# A minibinder against guanylate kinase

The binder covers a mixed surface on guanylate kinase from an Acidobacteriota bacterium: hydrophobic helical side chains, a strand and loops with accessible backbone groups, and several charged residues.

Target sequence: MSNRGNLIVISAPSGSGKSTLVRGLFDRLLETPGLVFSVSHTTRKPRSGERHGIDYFFVSEPEFKTMIDSGGFLEYAEVYGNLYGTSREAVEDQLAAGRDVLLDIDIQGAMKVKQGVPSAILIFVLPPSFQALRERLLRRGLDDRETIERRLRIARKEVTCYSKYDYLIINQDIERSLFELKSIISAVRCTTDRRREQAEEIVETFAEADEPTKEANE

Starting binder, 66 residues: MPKVLTPDEYAERQFFRYLVRRGWENISDAELLRLARKFKSAYIPDSPSTPEEIVRRFRRYAAELQ

Predicted complex (target, then binder):
């Protein structure tokens, strides 16, 4: 691969099924060749079963702040007292190697990434309606009523951010949404800029075909 | 500071995670070699690592998980 890969950012309002969609895509890793999934840095302690370099790069708070001060993050945020960030170097190294990178980050992180990398492709996942989101949250039974109401208030504000995104996936059927996500990833690999070097090589073969053969002129 | 992965090591670690998530820690050597060839072709085609070397690294990775 001679060309730089695409930076692809996926975000969603809380409860919209983004994590299921991203997990589904990861479980099809060999069906989406050349796509890597970004692993974030965090100051949070590992939970049971989490591993360094797999689930997160677990770092100390001083180490994280050193990376902040050196411009080492594309984006970072504090969530419930812990810091999370996307390494600039880790992402750039993959893109330079010709691989696409998927960033699974929140809306504010996506905006920061777009500001710093204007060529980033932003994908937003929406539930099909407020009622569908509410039913999903209630059916899961994981949260009490007050927590569900808070999630719905947050989601109401977050859905209006759709207009800042390049692509929208309305996540009603998971298999259809996976197809659409894979289709977007494939389509952005086919842009003229991405394929310009290959196209110029092809054009050159046509120039060679216009030349009269030496034997015909002998 | 945690070890910085090369771009190819990063991609390979995700392939190993993929195999584990699929429940393939104890997959046959023949099938694992087939998958490693697909991975190499799709992700690290220019790497000097052979598919056999990738398989050996996966077995070590999987053994550490127990």
């Amino acid at each position: 691969m001679s060309n730089r890969g695409n930076l692809i950012v996926i975000s969603a309002p809380s409860g919209s099924g983004k994590s299921t969609l991203v997990r589904g895509l990861f479980d099809r890793l060999l069906e989406t060749p050349g796509l890597v999934f970004s692993v974030s840095h965090t100051t949070r302690k590992p939970r049971s079963g989490e591993r360094h370099g797999i689930d997160y790069f677990f770092v100390s708070e001083p180490e994280f702040k050193t990376m902040i001060d050196s411009g080492g993050f594309l984006e970072y945020a504090e969530v419930y007292g812990n810091l999370y960030g996307t390494s600039r170097e880790a992402v750039e190294d993959q893109l330079a190697a010709g691989r696409d990178v998927l960033l699974d980050i929140d809306i504010q992180g996506a905006m920061k990434v777009k500001q710093g990398v204007p060529s980033a492709i932003l994908i937003f996942v929406l539930p099909p309606s407020f009622q569908a989101l509410r039913e999903r949250l209630l059916r899961r039974g994981l949260d009490d009523r007050e927590t569900i109401e808070r999630r719905l208030r947050i989601a109401r504000k977050e859905v209006t951010c759709y207009s800042k995104y390049d692509y929208l996936i309305i996540n009603q059927d998971i298999e259809r949404s996976l197809f659409e996500l894979k289709s977007i990833i494939s389509a952005v690999r086919c842009t003229t800029d991405r394929r310009r070097e290959q196209a110029e090589e092809i054009v050159e073969t046509f120039a060679e075909a216009d030349e009269p053969t030496k034997e015909a002129n002998e | 500071m945690p070890k910085v992965l090369t771009p190819d090591e990063y991609a390979e670690r995700q392939f190993f995670r993929y195999l584990v998530r699929r429940g393939w820690e104890n997959i046959s050597d023949a099938e694992l070699l087939r998958l490693a060839r697909k991975f190499k072709s799709a992700y690290i085609p220019d790497s000097p690592s052979t598919p056999e070397e990738i398989v050996r690294r996966f077995r070590r990775y999987a053994a550490e998980l127990q």

The binder's first helix supplies most of the interface, helped by its second and third. All structures and binding outcomes here are computed, not measured. Each candidate is built on, and compared with, the best design so far, called the template.

## R13→L/Y43→H

This pair is predicted to leave stability essentially unchanged, so the template stays. In helix 1, leucine rests against target I54, whereas arginine only grazes the neighboring residues. In helix 2, histidine keeps tyrosine's hydrogen bonds to the target backbone at L29 and L35 but loses the one at T32.

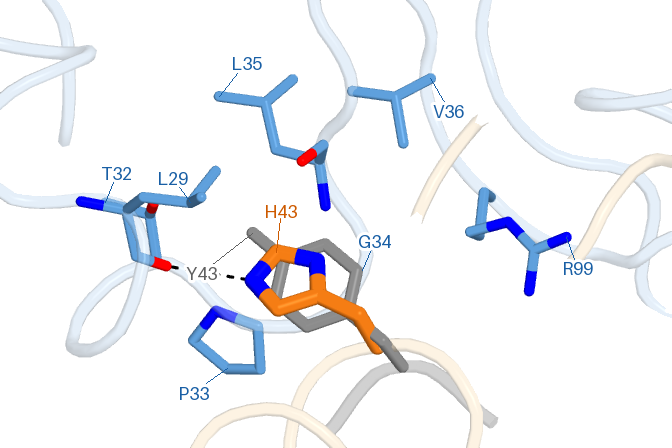
Binder Y43→H, with the old side chain gray, the new one orange, and target residues including L29, T32 and L35 blue. In every panel, a dashed line is a polar contact in that particular model; the description keeps to bonds found in a majority of the models.

## P7→F/L65→V

These mutations are predicted to destabilize the complex greatly. Early in helix 1, phenylalanine trades proline's contact with target D93 for A97, while the shorter valine in helix 3 nearly loses target R51. Reduced packing or the loss of proline's rigidity may contribute.

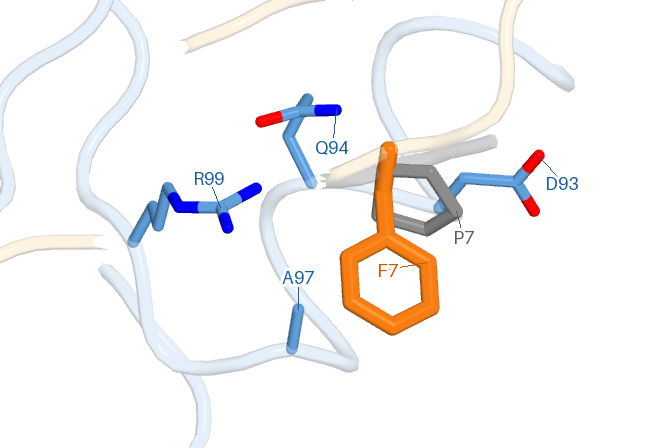
Binder P7→F beside target D93, Q94, A97 and R99.

## Q14→F/I44→Y

Destabilization is predicted for this candidate. Phenylalanine in helix 1 reaches target F26 and L29 but gives up glutamine's hydrogen bond to the target F37 backbone, possibly leaving a covered polar group unsatisfied. Binder loop position 44 only brushes target R99 with either side chain.

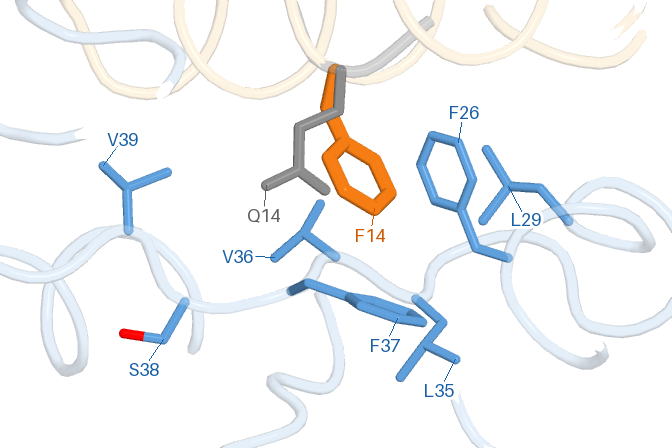
Binder Q14→F among target F26, L29, V36 and F37.

## R13→Q/F39→M

Predicted stability holds about level. Glutamine settles against target I54, and methionine in helix 2 against target L30, where the old side chains make only marginal contacts. Losses elsewhere, including binder R22's hydrogen bond to the target D27 backbone, may offset these gains.

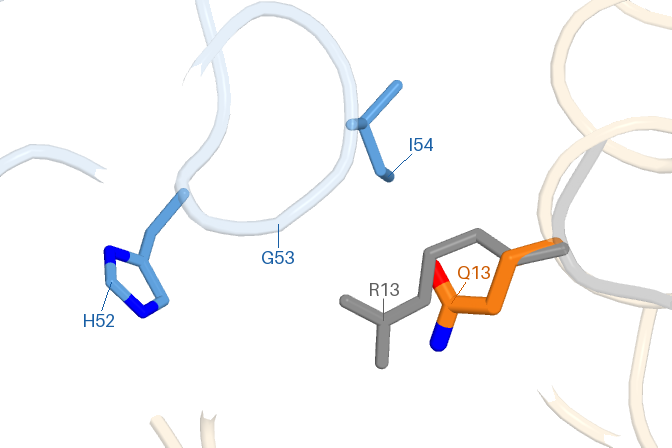
Binder R13→Q near target H52, G53 and I54.

## L35→I/Y43→F

The complex is predicted to be about as stable as before. Isoleucine in helix 2, like leucine, merely skims target L30. Phenylalanine loses tyrosine's side-chain hydrogen bonds but retains most of its packing around target P33, suggesting that the hydroxyl is dispensable.

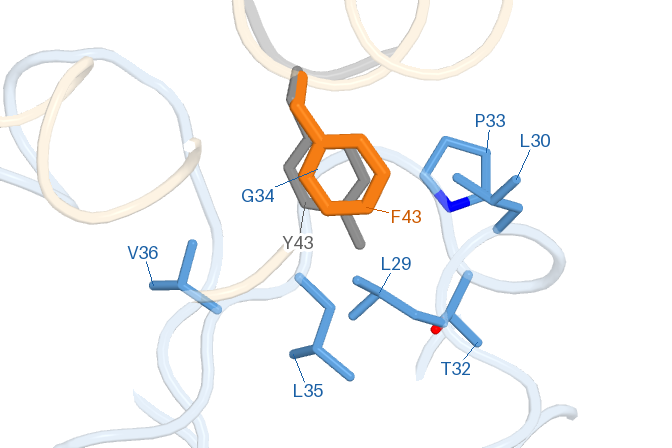
Binder Y43→F with target L29, P33, G34 and L35.

## R13→K/F39→L

Together, these mutations are predicted to destabilize the complex severely. Lysine loses arginine's faint contact with target H52 and G53, and leucine loses phenylalanine's with target L30. Binder F15 also leaves L30, which may matter, although such modest changes hardly explain so large an effect.

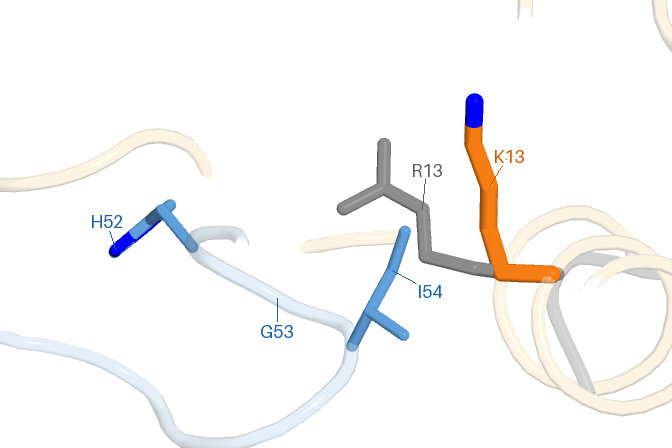
Binder R13→K alongside target H52, G53 and I54.

## Y18→S/Y43→R

A large destabilization is predicted, and the binder cannot be placed reliably. In the template, Y18 in helix 1 covers target F26, D27, L29 and L30, while binder Y43 lies along the adjoining loop. Removing both rings plausibly strips away central packing, but their separate effects are unknown.

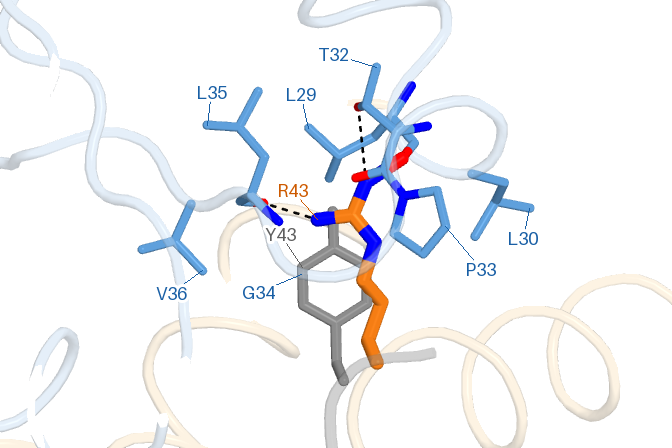
Binder Y43→R with target L29, T32, P33 and L35.

## N26→R/Y43→H

This candidate is predicted to stabilize the complex and becomes the template. Binder loop position 26 makes no lasting target contact before or after. Histidine again keeps hydrogen bonds to the target L29 and L35 backbone while touching less surface than tyrosine. The contacts do not explain the gain, and neither mutation is tested alone.

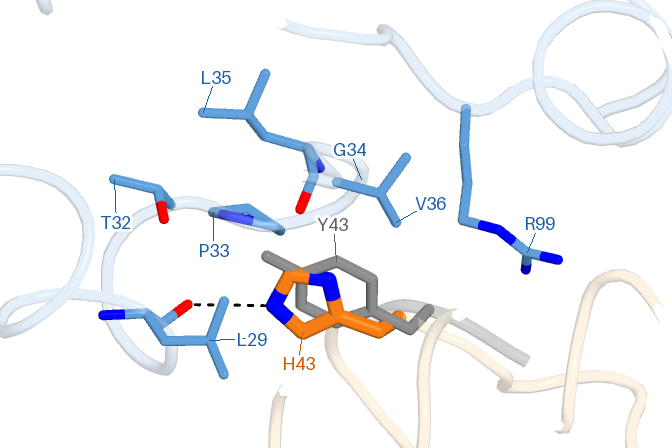
Binder Y43→H amid target L29, P33, L35 and R99.

## Y10→F/A42→L

No appreciable shift in stability is predicted, and neither mutation is kept. Phenylalanine in helix 1 loses tyrosine's hydrogen bond to the target V39 backbone and its contact with Q94, but gains target V36 and F37. Leucine in helix 2 adds target L30. The extra nonpolar packing may balance the losses.

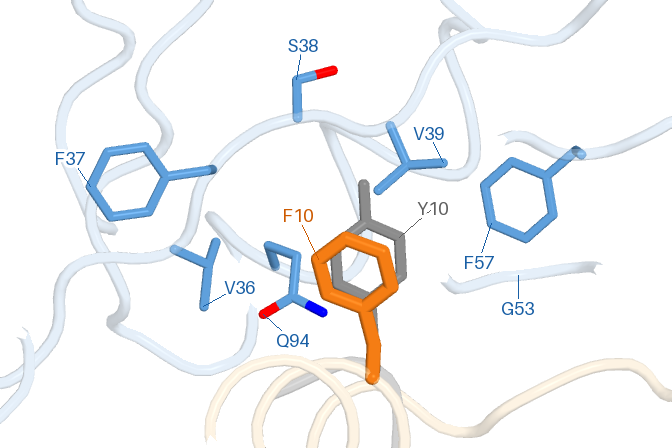
Binder Y10→F near target V36, F37, V39 and F57.

## Q14→M/F15→M

The two methionines are predicted to destabilize the complex sharply. Like phenylalanine earlier, binder M14 gains hydrophobic neighbors but forfeits the hydrogen bond to the target F37 backbone. Next door, M15 loses phenylalanine's contact with target L30. Either loss could be costly.

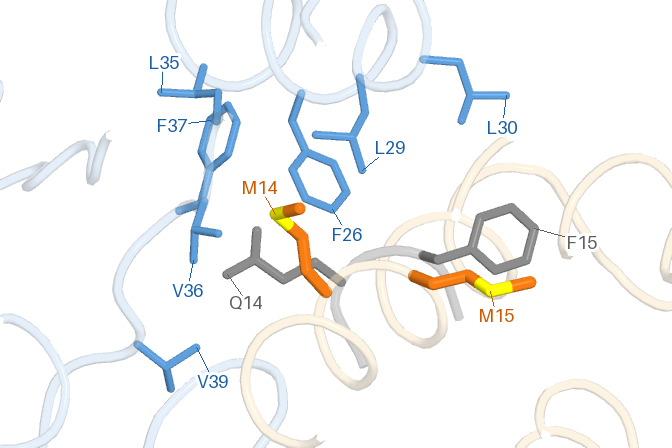
Binder Q14→M/F15→M facing target F26, L29, L30 and F37.

## S41→P/H43→Y

This pair is predicted neither to stabilize nor to destabilize the complex, so the template keeps H43. Tyrosine adds hydrogen bonds to the target backbone at T32 and G34, while binder A42 loses its own to G34. Position 41 in helix 2 stays outside the interface.

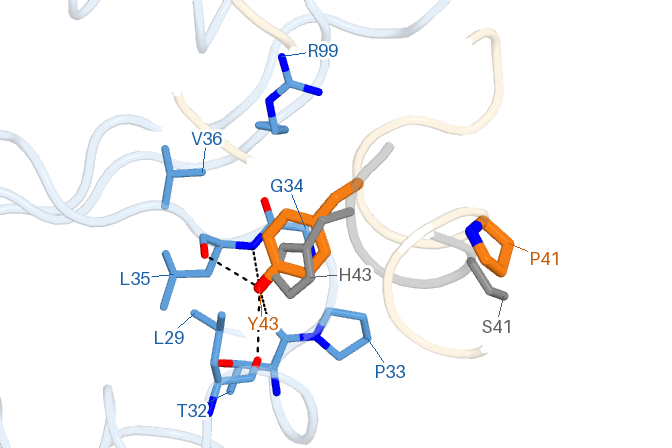
Binder S41→P/H43→Y with target L29, T32, G34 and L35.

## F15→V/E64→K

The prediction is a strongly destabilized complex. Valine fails to reach target L30 as phenylalanine does, and lysine in helix 3 removes glutamate's salt bridge with target R51. Hydrophobic packing and charge pairing disappear together, so neither alone can be blamed.

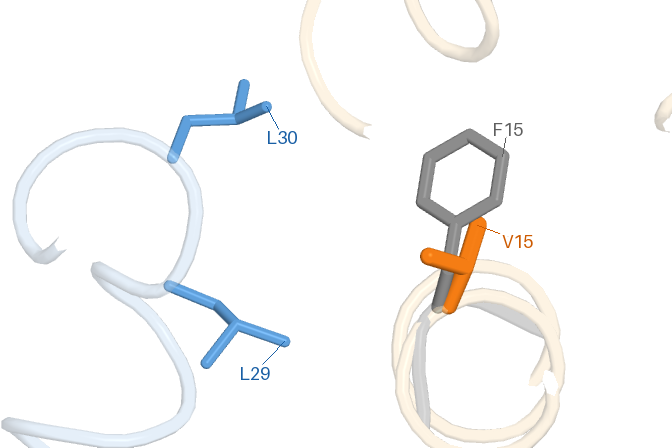
Binder F15→V opposite target L29 and L30.

## D8→W/I44→D

These mutations are predicted to destabilize the complex substantially. Tryptophan removes helix 1's salt bridge with target R99, while aspartate turns isoleucine's glancing contact into a new bridge to the same arginine. The relocated charge apparently cannot compensate, though tryptophan's bulk or the loss of isoleucine could also matter.

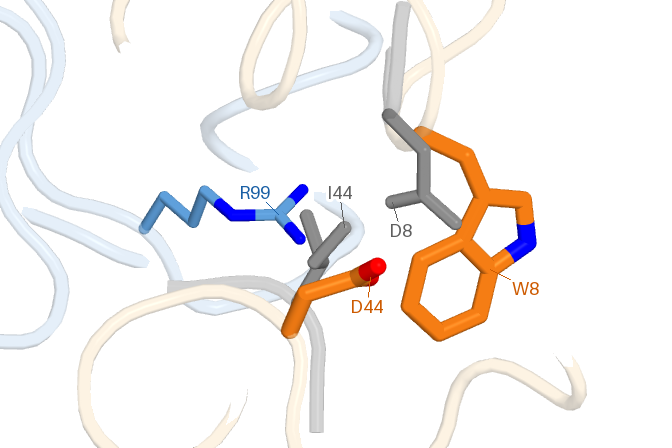
Binder D8→W/I44→D around target R99.

## R13→L/R17→A

Stabilization is predicted, and both helix 1 mutations enter the template. Leucine lies against target G53, replacing arginine's contact with I54 and hydrogen bond to the H52 backbone. Alanine retains target I54 but gives up F26 and a salt bridge with D55. Lost contacts do not explain a gain; perhaps removing closely spaced, flexible arginines eases repulsion or the cost of burying charge.

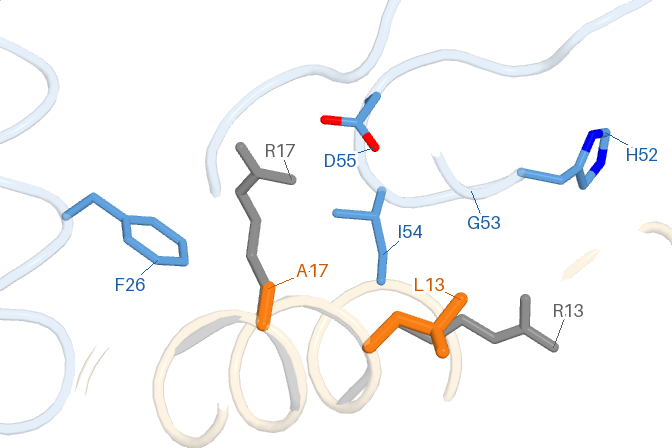
Binder R13→L/R17→A beside target F26, H52, G53, I54 and D55.

## K3→A/I27→M

These loop mutations leave predicted stability much the same and are not retained. Binder position 3 only grazes target H52 as lysine or alanine, and position 27 has no persistent target partner either way.

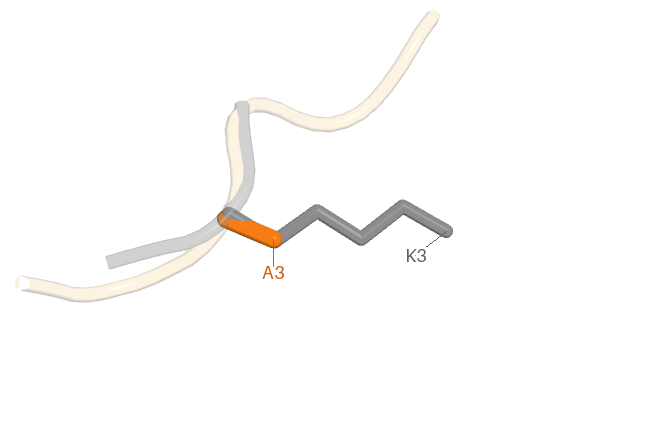
Binder K3→A, with no target residue close enough to draw.

## R37→A/S41→R

Moving an arginine along helix 2 is predicted to be roughly neutral, and the template stands. Neither binder position engages the target before or after, consistent with that outcome.

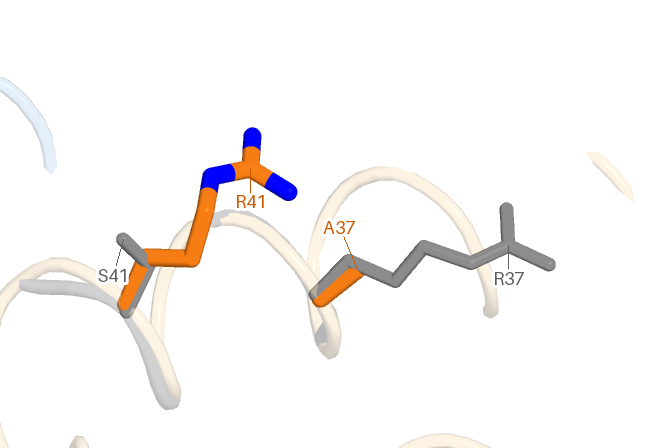
Binder R37→A/S41→R, with no target residue within drawing range.

## Y10→W/L13→K

This candidate is predicted to destabilize the complex. Tryptophan reaches target S38 and A90 but lacks tyrosine's hydrogen bond to V39, and lysine loosens leucine's contact with target G53. Phenylalanine also lacks that bond in a neutral candidate, so ring size or the added charge seems a likelier cause.

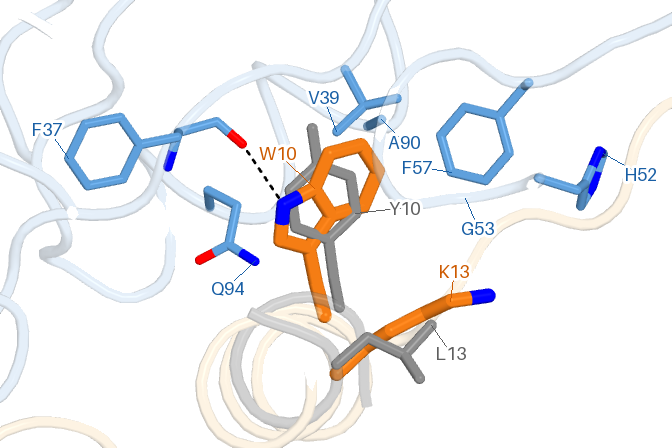
Binder Y10→W/L13→K among target V39, G53, F57, A90 and Q94.

## A42→L/I44→R

Here the prediction is destabilization. Leucine again extends alanine's contacts to target L30, while arginine replaces isoleucine's faint touch on target R99 with a nearby like charge. Since A42→L also appears in a neutral candidate, repulsion is a plausible, unproven cause.

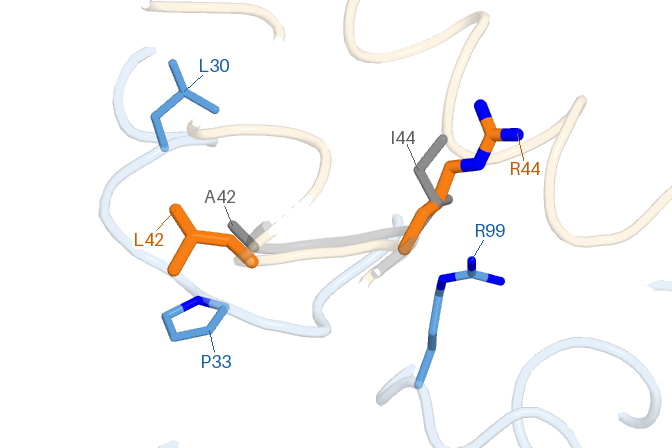
Binder A42→L/I44→R near target L30, P33 and R99.

## The design with R13→L/R17→A/N26→R/Y43→H

The best design carries these four mutations, which together are predicted to stabilize the complex greatly relative to the start.

Final sequence: MPKVLTPDEYAELQFFAYLVRRGWERISDAELLRLARKFKSAHIPDSPSTPEEIVRRFRRYAAELQ

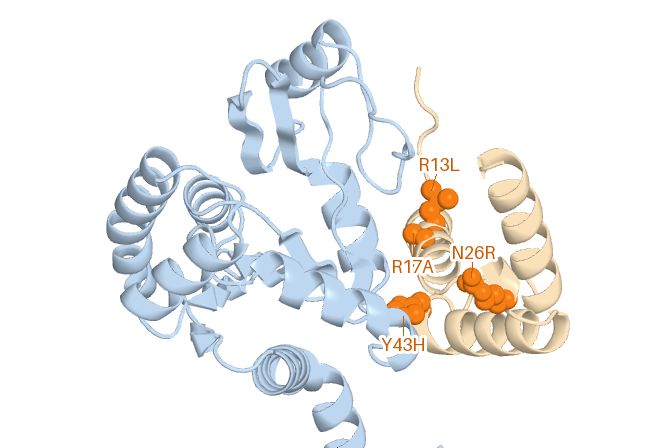
The whole final complex, with the target pale blue, the binder pale orange, and side chains that differ from the start as orange spheres.

## What this target wants

Because mutations come in pairs, preferences at single positions remain inferences. The predictions favor a first helix that keeps P7 against target D93, an acid at position 8 for target R99, and glutamine at 14 for the target F37 backbone. They favor aromatic rings at binder positions 15 and 18 around target L30, supported by phenylalanine or methionine at 39, and tyrosine or phenylalanine at 10 against target V39 and F57.

Leucine at binder position 13 with alanine at 17 suits the target's G53–I54 loop. Binder position 43 accepts histidine, tyrosine or phenylalanine, with histidine favored when paired with arginine at 26. In helix 3, E64 and L65 are best left facing target R51.

The predictions argue against exchanging binder Q14's hydrogen bond for hydrophobic bulk, stripping the rings around target L29 and L30, putting lysine at binder position 13, or bringing positive charge toward target R51 or R99.